Student: Which two proteins are we discussing?

Tutor: The target is a putative pre-16S rRNA nuclease from Chloroflexota, possibly one domain of it. The binder is a nanobody, numbered sequentially along its chain.

Target sequence: MRTLGLDVGNRRIGISISDGIGIIASPLGYITRTVQSEDVFAILREAAHHGVGHIIIGIPFLANGSIGEQARLVNKFRCELQAQTDLLISTWDERYSTIEAERLLREVGRKPSREKGKVDAAAAAVILQSYLDQQRS
Starting nanobody: QVQLAETGGGLVQPGGARTLSCAASESNVNVGIMGWYRQAPGKPRELVAEIFGEDGIEYGDSLKGRFTISRDNAANTVNLQMNNLAPEDTALYYCNATVLEHRAYYNYWGQGTQVTVSS

The two are predicted to dock like this:
């Protein structure tokens, strides 16, 4: 089964997807946020459509590891998502990066896109790639 | 393999109190998130309370300060103190934990413990 990565923002949720063997993360798309319950439904639809068994959500802890306002808002979304599914949902501490995640960041920064959502989907791919790299080491 | 052991459920009078406890079966694992969800008959499952990260606490919106979650890190145990219970609190209460073991994340659900508030 595949893994879905999420970058939960205030306006958009970036979405990424793993390959079938859990090595490479790719940007998939985004949703524009409306109400939280509808956002959760949209994510669960994407997970079902792609045969996803695991969802990874990046948590933006402050640099010292404490929980700021944004991390709390993202975790509220995770709690509602967890309540509505039996899928495995895990968090990833966004302070950690990997060689492959850094490569994805460089690609986004070298060729900035004006296309809506491309940065959000790339951020979700960075989150997912960092998780996948940790599983391999 | 982690298993979650839930205790503390049962029948309680309105206005009463209960403490639910959930312990992870392995003491040598890093338990990052522990918390409680509940599901009343015919309703969706909802968050009751959780502890996430090192010091984050989140409560469900409907609790109005009646519930308190605490954690004993040495025992990998989370407790839910429930006060002033009302019939709407009748539900199956599930423990949920996210564990980092070696380099893999694992998520576990308990079997659930029933809390019944009867008049």
């Amino acid at each position: 089964m595949r893994t879905l990565g999420l970058d939960v923002g205030n306006r958009r949720i970036g979405i990424s997807i793993s390959d079938g063997i859990g090595i490479i993360a790719s940007p998939l798309g985004y949703i524009t946020r409306t109400v939280q319950s509808e956002d959760v439904f949209a994510i669960l639809r994407e997970a079902a459509h792609h045969g996803v068994g695991h969802i990874i959500i990046g948590i933006p802890f402050l640099a010292n590891g404490s929980i700021g306002e944004q991390a709390r808002l993202v975790n509220k979304f995770r709690c509602e998502l967890q309540a509505q599914t039996d899928l495995l949902i895990s968090t990833w501490d966004e302070r950690y990066s990997t060689i492959e995640a850094e490569r994805l960041l460089r690609e986004v920064g070298r060729k900035p896109s004006r296309e809506k959502g491309k940065v959000d989907a790339a951020a979700a791919a960075v989150i997912l790639q960092s998780y996948l790299d940790q599983q391999r080491s | 393999q982690v298993q979650l052991a839930e205790t503390g459920g049962g029948l309680v009078q309105p206005g009463g109190a209960r403490t639910l406890s959930c312990a992870a079966s392995e003491s040598n694992v890093n338990v990052g998130i522990m918390g409680w969800y509940r599901q009343a008959p015919g309703k969706p499952r909802e968050l009751v309370a959780e502890i996430f990260g090192e010091d984050g606490i989140e409560y469900g919106d409907s609790l109005k300060g009646r519930f308190t979650i605490s954690r004993d890190n040495a025992a990998n145990t989370v407790n839910l103190q429930m006060n002033n219970l009302a019939p709407e609190d009748t539900a199956l209460y599930y423990c949920n934990a996210t564990v980092l073991e070696h380099r893999a994340y694992y998520n576990y659900w308990g079997q659930g413990t029933q809390v019944t508030v009867s008049s």

Student: Where does the nanobody sit?

Tutor: On a patch built from target strand residues 88 to 93, nearby helices and a few loops. In the starting design, CDR2 faces basic target residues: Glu50 pairs with Arg78, and Glu58 with Arg72 and Lys76. CDR3 lies along the strand, while framework residues Tyr37, Arg45, Leu47 and Trp109 cover the stretch from Cys79 to Asp86. Everything here, poses and outcomes alike, comes from a structure prediction model rather than measurement, and real binding may differ.

Student: Take the starting design as the current lead. Does the E58I candidate hold on to the target more tightly?

Tutor: Seemingly not; its predicted grip loosens greatly, so the lead stays. Glu58, in CDR2, forms salt bridges with target Arg72 and Lys76. The model can't place the Ile58 version reliably, so no new contacts can be read. Probably the loss of negative charge matters, since isoleucine cannot pair with those two basic residues.

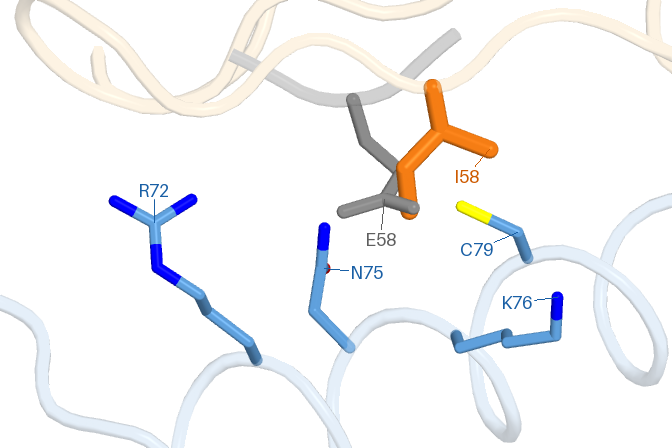
E58I beside target residues Arg72, Asn75, Lys76 and Cys79, with the old side chain gray, the new one orange and the target blue. The close-ups each come from a single predicted structure, whose polar contacts are dashed; the text goes by what most predictions agree on, which may be fewer bonds.

Student: Assume I57V and N107Q were introduced together. Is binding predicted to drop?

Tutor: Yes, it's predicted to drop, and the lead is kept. Ile57 in CDR2 only grazes target Arg72, whereas Asn107 in CDR3 rests against Leu88. The candidate's pose is too uncertain to show what replaces these contacts. Both mutations are conservative, and the contacts don't explain the loss or say which one causes it.

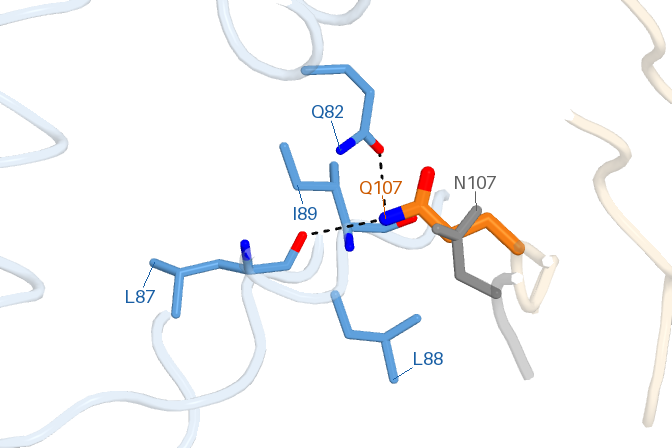
N107Q near target residues Gln82, Leu87, Leu88 and Ile89.

Student: Is D55W with N96R something I'd regret ordering, binding-wise?

Tutor: Probably; predicted binding gets worse, and the lead is unchanged. Asp55 in CDR2 has only a marginal contact with target Ile67, and Asn96 in CDR3 a similarly slight one with Gln82. Perhaps the much larger side chains are hard to fit, but without a dependable pose that is a guess, and the two effects can't be separated.

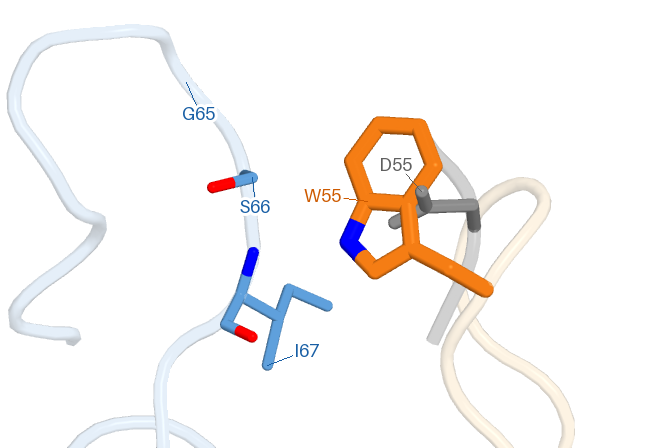
D55W near target residues Gly65, Ser66 and Ile67.

Student: Does the Y105F candidate hold on more tightly?

Tutor: Seemingly not; its grip is predicted to loosen greatly, and the lead stands. Tyr105, in CDR3, lies against target Ser90 and Tyr131. Phenylalanine keeps the ring and loses only the hydroxyl, so that polar group may matter in this design. Still, the listed contacts show no hydrogen bond from it, and the new pose is unreliable.

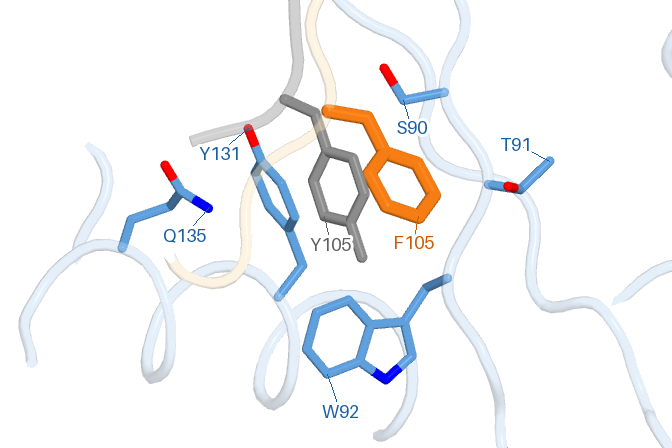
Y105F laid onto the earlier design's pose, with target residues Ser90, Thr91, Trp92, Tyr131 and Gln135.

Student: Assume D55L joined Y105F. Is binding predicted to drop?

Tutor: Yes, and by a large margin; we keep the lead. Asp55 has little contact to lose, and Y105F alone is already predicted to be very damaging. So D55L evidently doesn't rescue it, though its own effect stays hidden. Again the model settles on no trustworthy arrangement.

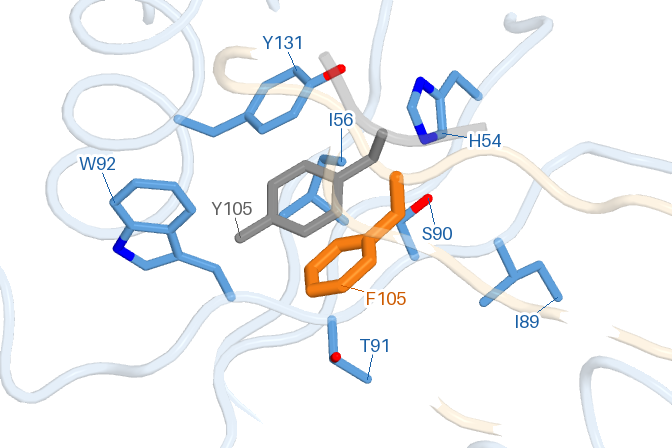
Y105F, from the pair with D55L, laid onto the earlier pose near target residues His54, Ile56, Ile89, Ser90, Thr91, Trp92 and Tyr131.

Student: Would I regret ordering T98L with Y105L?

Tutor: Probably; predicted binding gets far worse, and the lead doesn't change. Thr98 in CDR3 skims target Ile89 and Ser90, and Tyr105 covers Ser90 and Tyr131. Leucine removes a hydroxyl at both positions and the aromatic ring at 105, which may suit this partly polar strand poorly. The pair can't tell us which change hurts more.

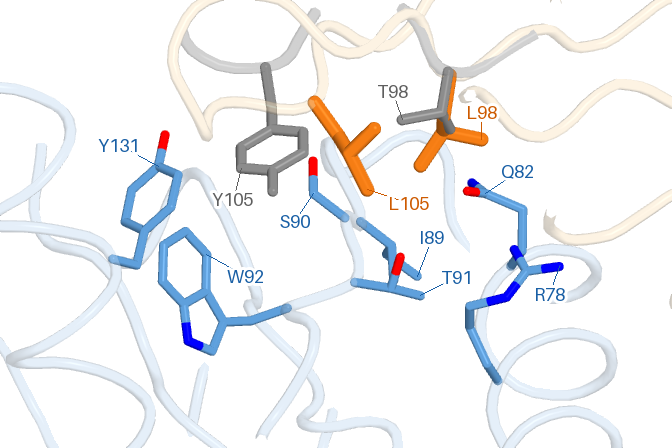
T98L and Y105L laid onto the earlier pose, with target residues Arg78, Gln82, Ile89, Ser90, Thr91, Trp92 and Tyr131.

Student: Now T98N with L100R. Does this candidate hold on more tightly?

Tutor: Seemingly yes, and by a large predicted margin; it becomes the current lead. Leu100 in CDR3 has no steady partner, but Arg100 forms a salt bridge with target Asp93. That opposite charge plausibly helps, despite Arg95 being close by with the same charge as Arg100. Asn98 still makes only light contact, now with Arg78 and Ile89. Elsewhere Glu58 gives up its salt bridge with Arg72. The two mutations share the credit.

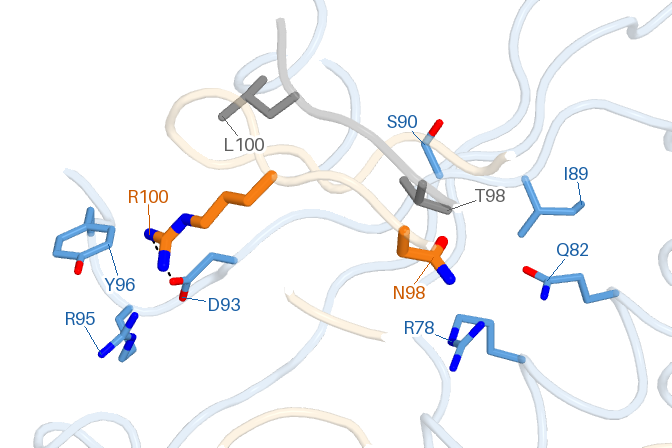
T98N and L100R with target residues Arg78, Gln82, Ile89, Ser90, Asp93, Arg95 and Tyr96.

Student: On that new lead, assume F52W were introduced. Is binding predicted to drop?

Tutor: No, it's predicted to stay level, so the lead remains. Phe52 in CDR2 covers target Ile67 and Asn75; Trp52 keeps Ile67 but loses Asn75. Both are large aromatics, which may be why they're interchangeable here.

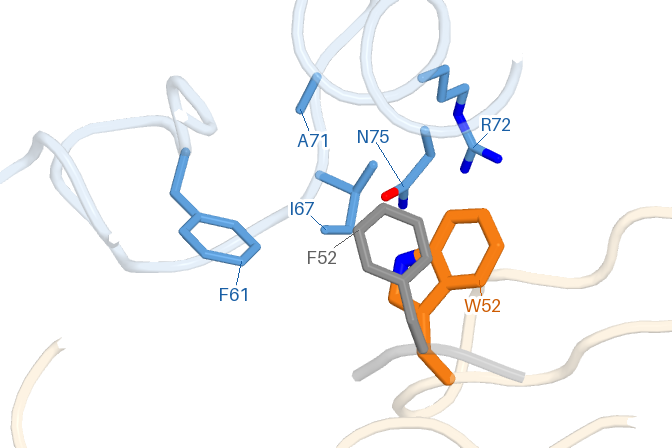
F52W near target residues Phe61, Ile67, Ala71, Arg72 and Asn75.

Student: Is R103P with Y105T something I'd regret ordering?

Tutor: No, it improves predicted binding, and this pair is carried forward. In CDR3, Arg103 lies on target Trp92 and Tyr96, and its side chain bonds to the backbone of Asp93 and Tyr96. Pro103 gives up those side-chain bonds but keeps the packing and the backbone pairing with Asp93. Thr105 keeps Tyr105's backbone pairing with Thr91 and adds hydrogen bonds to Ser90 and Thr91. A small polar side chain plausibly suits this strand, though R103P may contribute too. Arg100's salt bridge with Asp93 disappears, so the gain doesn't rest on it.

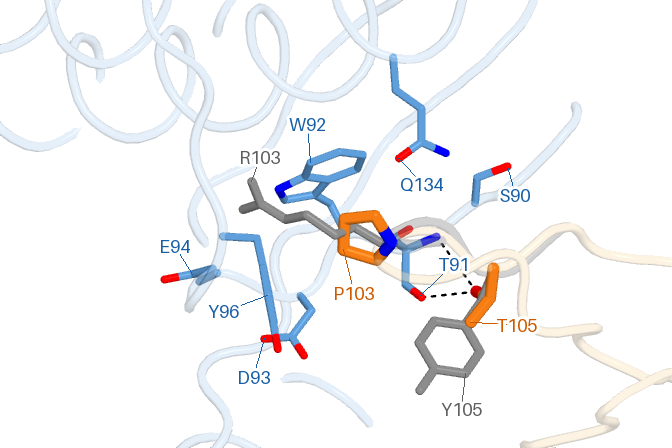
R103P and Y105T with target residues Ser90, Thr91, Trp92, Asp93, Glu94, Tyr96 and Gln134.

Student: Does a candidate with G53R and Y106W hold on more tightly?

Tutor: Seemingly not; its predicted grip stays similar, and the lead is retained. Gly53 in CDR2 scarcely meets target Ile67, and Arg53 finds no steady partner. In CDR3, Tyr106 packs on Tyr131 and hydrogen-bonds to Gln135. Trp106 loses that bond but reaches His54 and Leu88 as well as Tyr131. More aromatic surface may offset the lost polar contact.

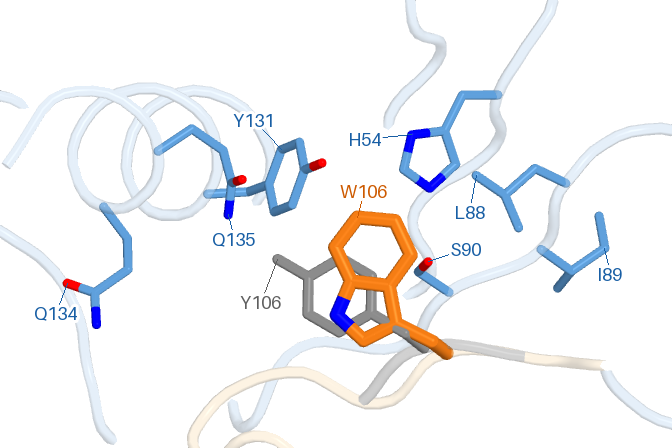
Y106W with target residues His54, Leu88, Ile89, Ser90, Tyr131, Gln134 and Gln135.

Student: Assume E50R and P103G were introduced. Is binding predicted to drop?

Tutor: Yes, very sharply; the lead stays put. Glu50 in CDR2 hydrogen-bonds to target Asn75 and forms a salt bridge with Arg78. Arginine there would set positive against positive, a likely problem. P103G also removes a side chain that lies on Trp92 and Tyr96, so the blame can't be divided, and the pose is too unsure to help.

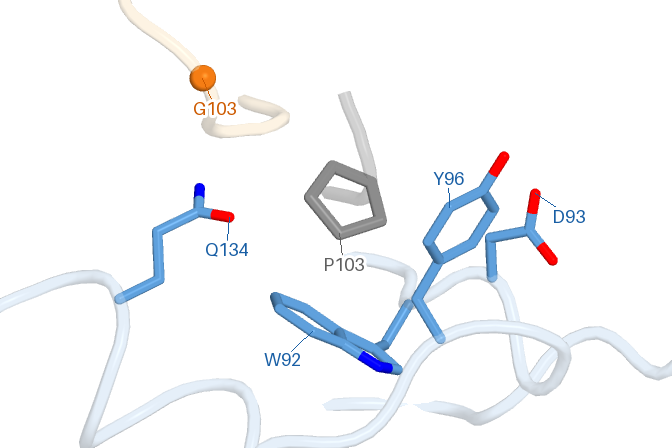
P103G laid onto the earlier pose, with target residues Trp92, Asp93, Tyr96 and Gln134.

Student: Would E54Y be one to regret?

Tutor: Not really; predicted binding is unchanged, and so is the lead. Glu54 in CDR2 has only a faint contact with target Ile67, and Tyr54 has no steady one. With so little at stake on either side, a level result makes sense.

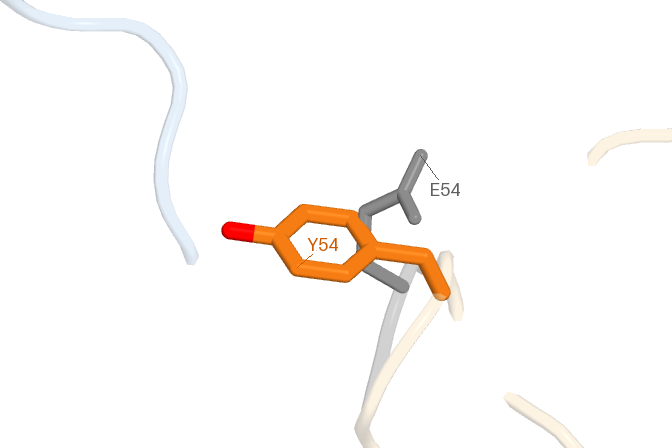
E54Y, where no target residue is close enough to be drawn.

Student: Does the I33G candidate hold on more tightly?

Tutor: Seemingly yes; binding is predicted to improve, and I33G enters the lead. Ile33 in CDR1 packs on target Arg78, and Gly33 makes no steady contact. Meanwhile Glu50 gains packing on Cys79, and Asn107 on Gln82. Removing the bulky side chain may let its neighbours settle better, but that's an inference.

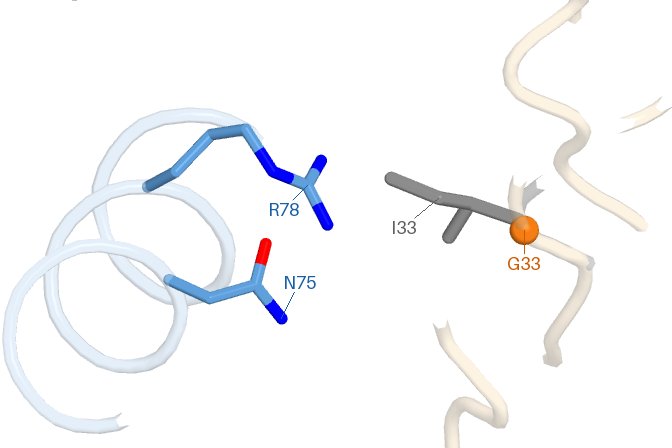
I33G near target residues Asn75 and Arg78.

Student: Assume G56D and T105F were introduced. Is binding predicted to drop?

Tutor: No, it's predicted to stay level, and the lead is kept. Gly56 in CDR2 touches nothing steadily, while Asp56 forms a salt bridge with target Arg72. Phe105 keeps the backbone pairing with Thr91 and packs on target Phe61, but loses threonine's other hydrogen bonds. The new charge pair may compensate for that loss; the pair of mutations can't prove it.

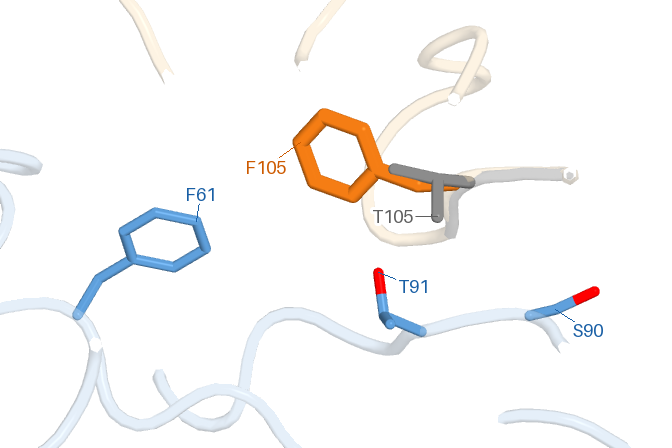
T105F with target residues Phe61, Ser90 and Thr91.

Student: Is H102G with Y106N something I'd regret?

Tutor: Not really; predicted binding holds steady, and the lead doesn't move. In CDR3, His102 packs on and hydrogen-bonds to target Tyr96, whereas Gly102 only brushes Gln134. Asn106 swaps Tyr106's contacts with Tyr131 and Gln135 for a hydrogen bond to Ser90. New hydrogen bonds from Tyr37 and Asn96 to Gln82 may help balance the losses.

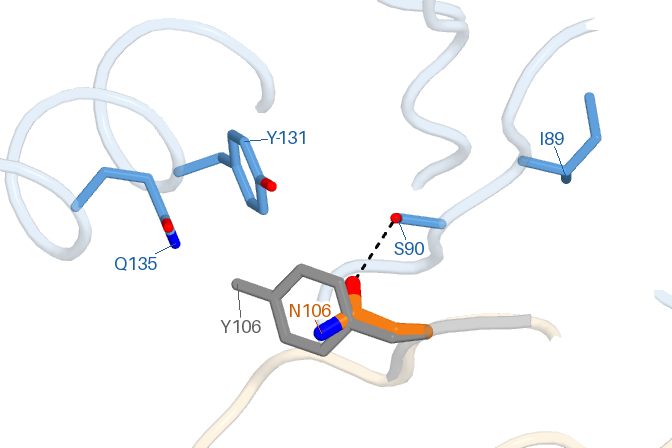
Y106N with target residues Ile89, Ser90, Tyr131 and Gln135.

Student: Does the candidate with G56L and I57Q hold on more tightly?

Tutor: Seemingly not; its predicted grip stays similar, so the lead stands. Leu56 newly packs on target Ile67, Arg72 and Asn75, while residue 57 has no steady contact before or after. The added contact brings no predicted gain, and the contacts don't say why.

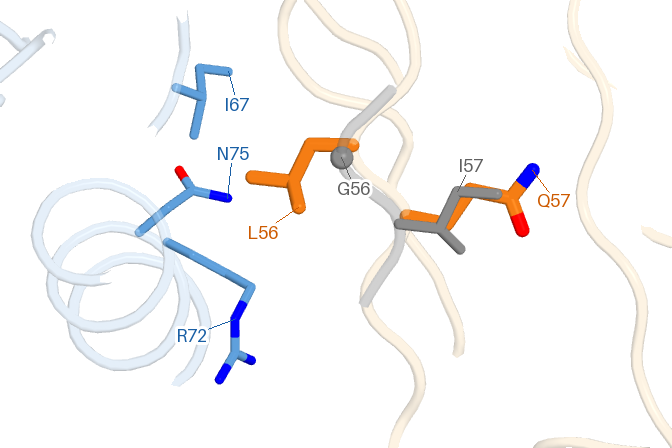
G56L and I57Q with target residues Ile67, Arg72 and Asn75.

Student: So which design finishes on top?

Tutor: The lead that took in I33G. It carries I33G, T98N, L100R, R103P and Y105T, and is predicted to bind far better than the start.

Final nanobody: QVQLAETGGGLVQPGGARTLSCAASESNVNVGGMGWYRQAPGKPRELVAEIFGEDGIEYGDSLKGRFTISRDNAANTVNLQMNNLAPEDTALYYCNANVREHPATYNYWGQGTQVTVSS

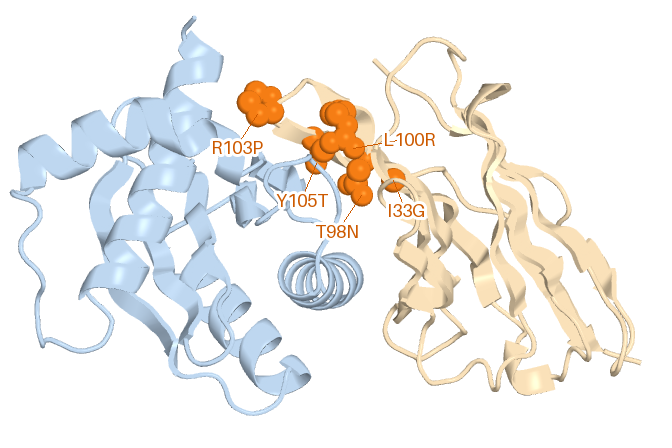
The whole final complex, with the target pale blue, the binder pale orange and the side chains that differ from the start shown as orange spheres.

Student: What does this target want from a binder?

Tutor: The predictions favor acids in CDR2 facing the basic helix. Glu50 meets Arg78 and Asn75, and replacing Glu58 with isoleucine costs a lot in the starting design. Avoid positive charge at 50, though E50R was only tried alongside P103G. Position 52 wants a large aromatic, Phe or Trp, over Ile67.

Along the strand, CDR3 favors backbone pairing with Thr91 and Asp93. Proline at 103 and threonine at 105 work well as a pair. Position 105 depends on context: phenylalanine is very harmful in the start, yet tolerated later beside G56D. Arginine at 100 with asparagine at 98 helps, but its salt bridge with Asp93 comes and goes, and is absent from the final interface.

At 33, small beats bulky. Positions 53, 54 and 56 tolerate change in the later designs, so extra contacts there promise little. Positions 102 and 106 also tolerate the swaps tried.

In the framework, Tyr37, Leu47 and Trp109 cover Cys79, Gln82 and Ala83, while Arg45 pairs with Asp86. None of these four was varied, so keeping them is the cautious choice, not a tested rule.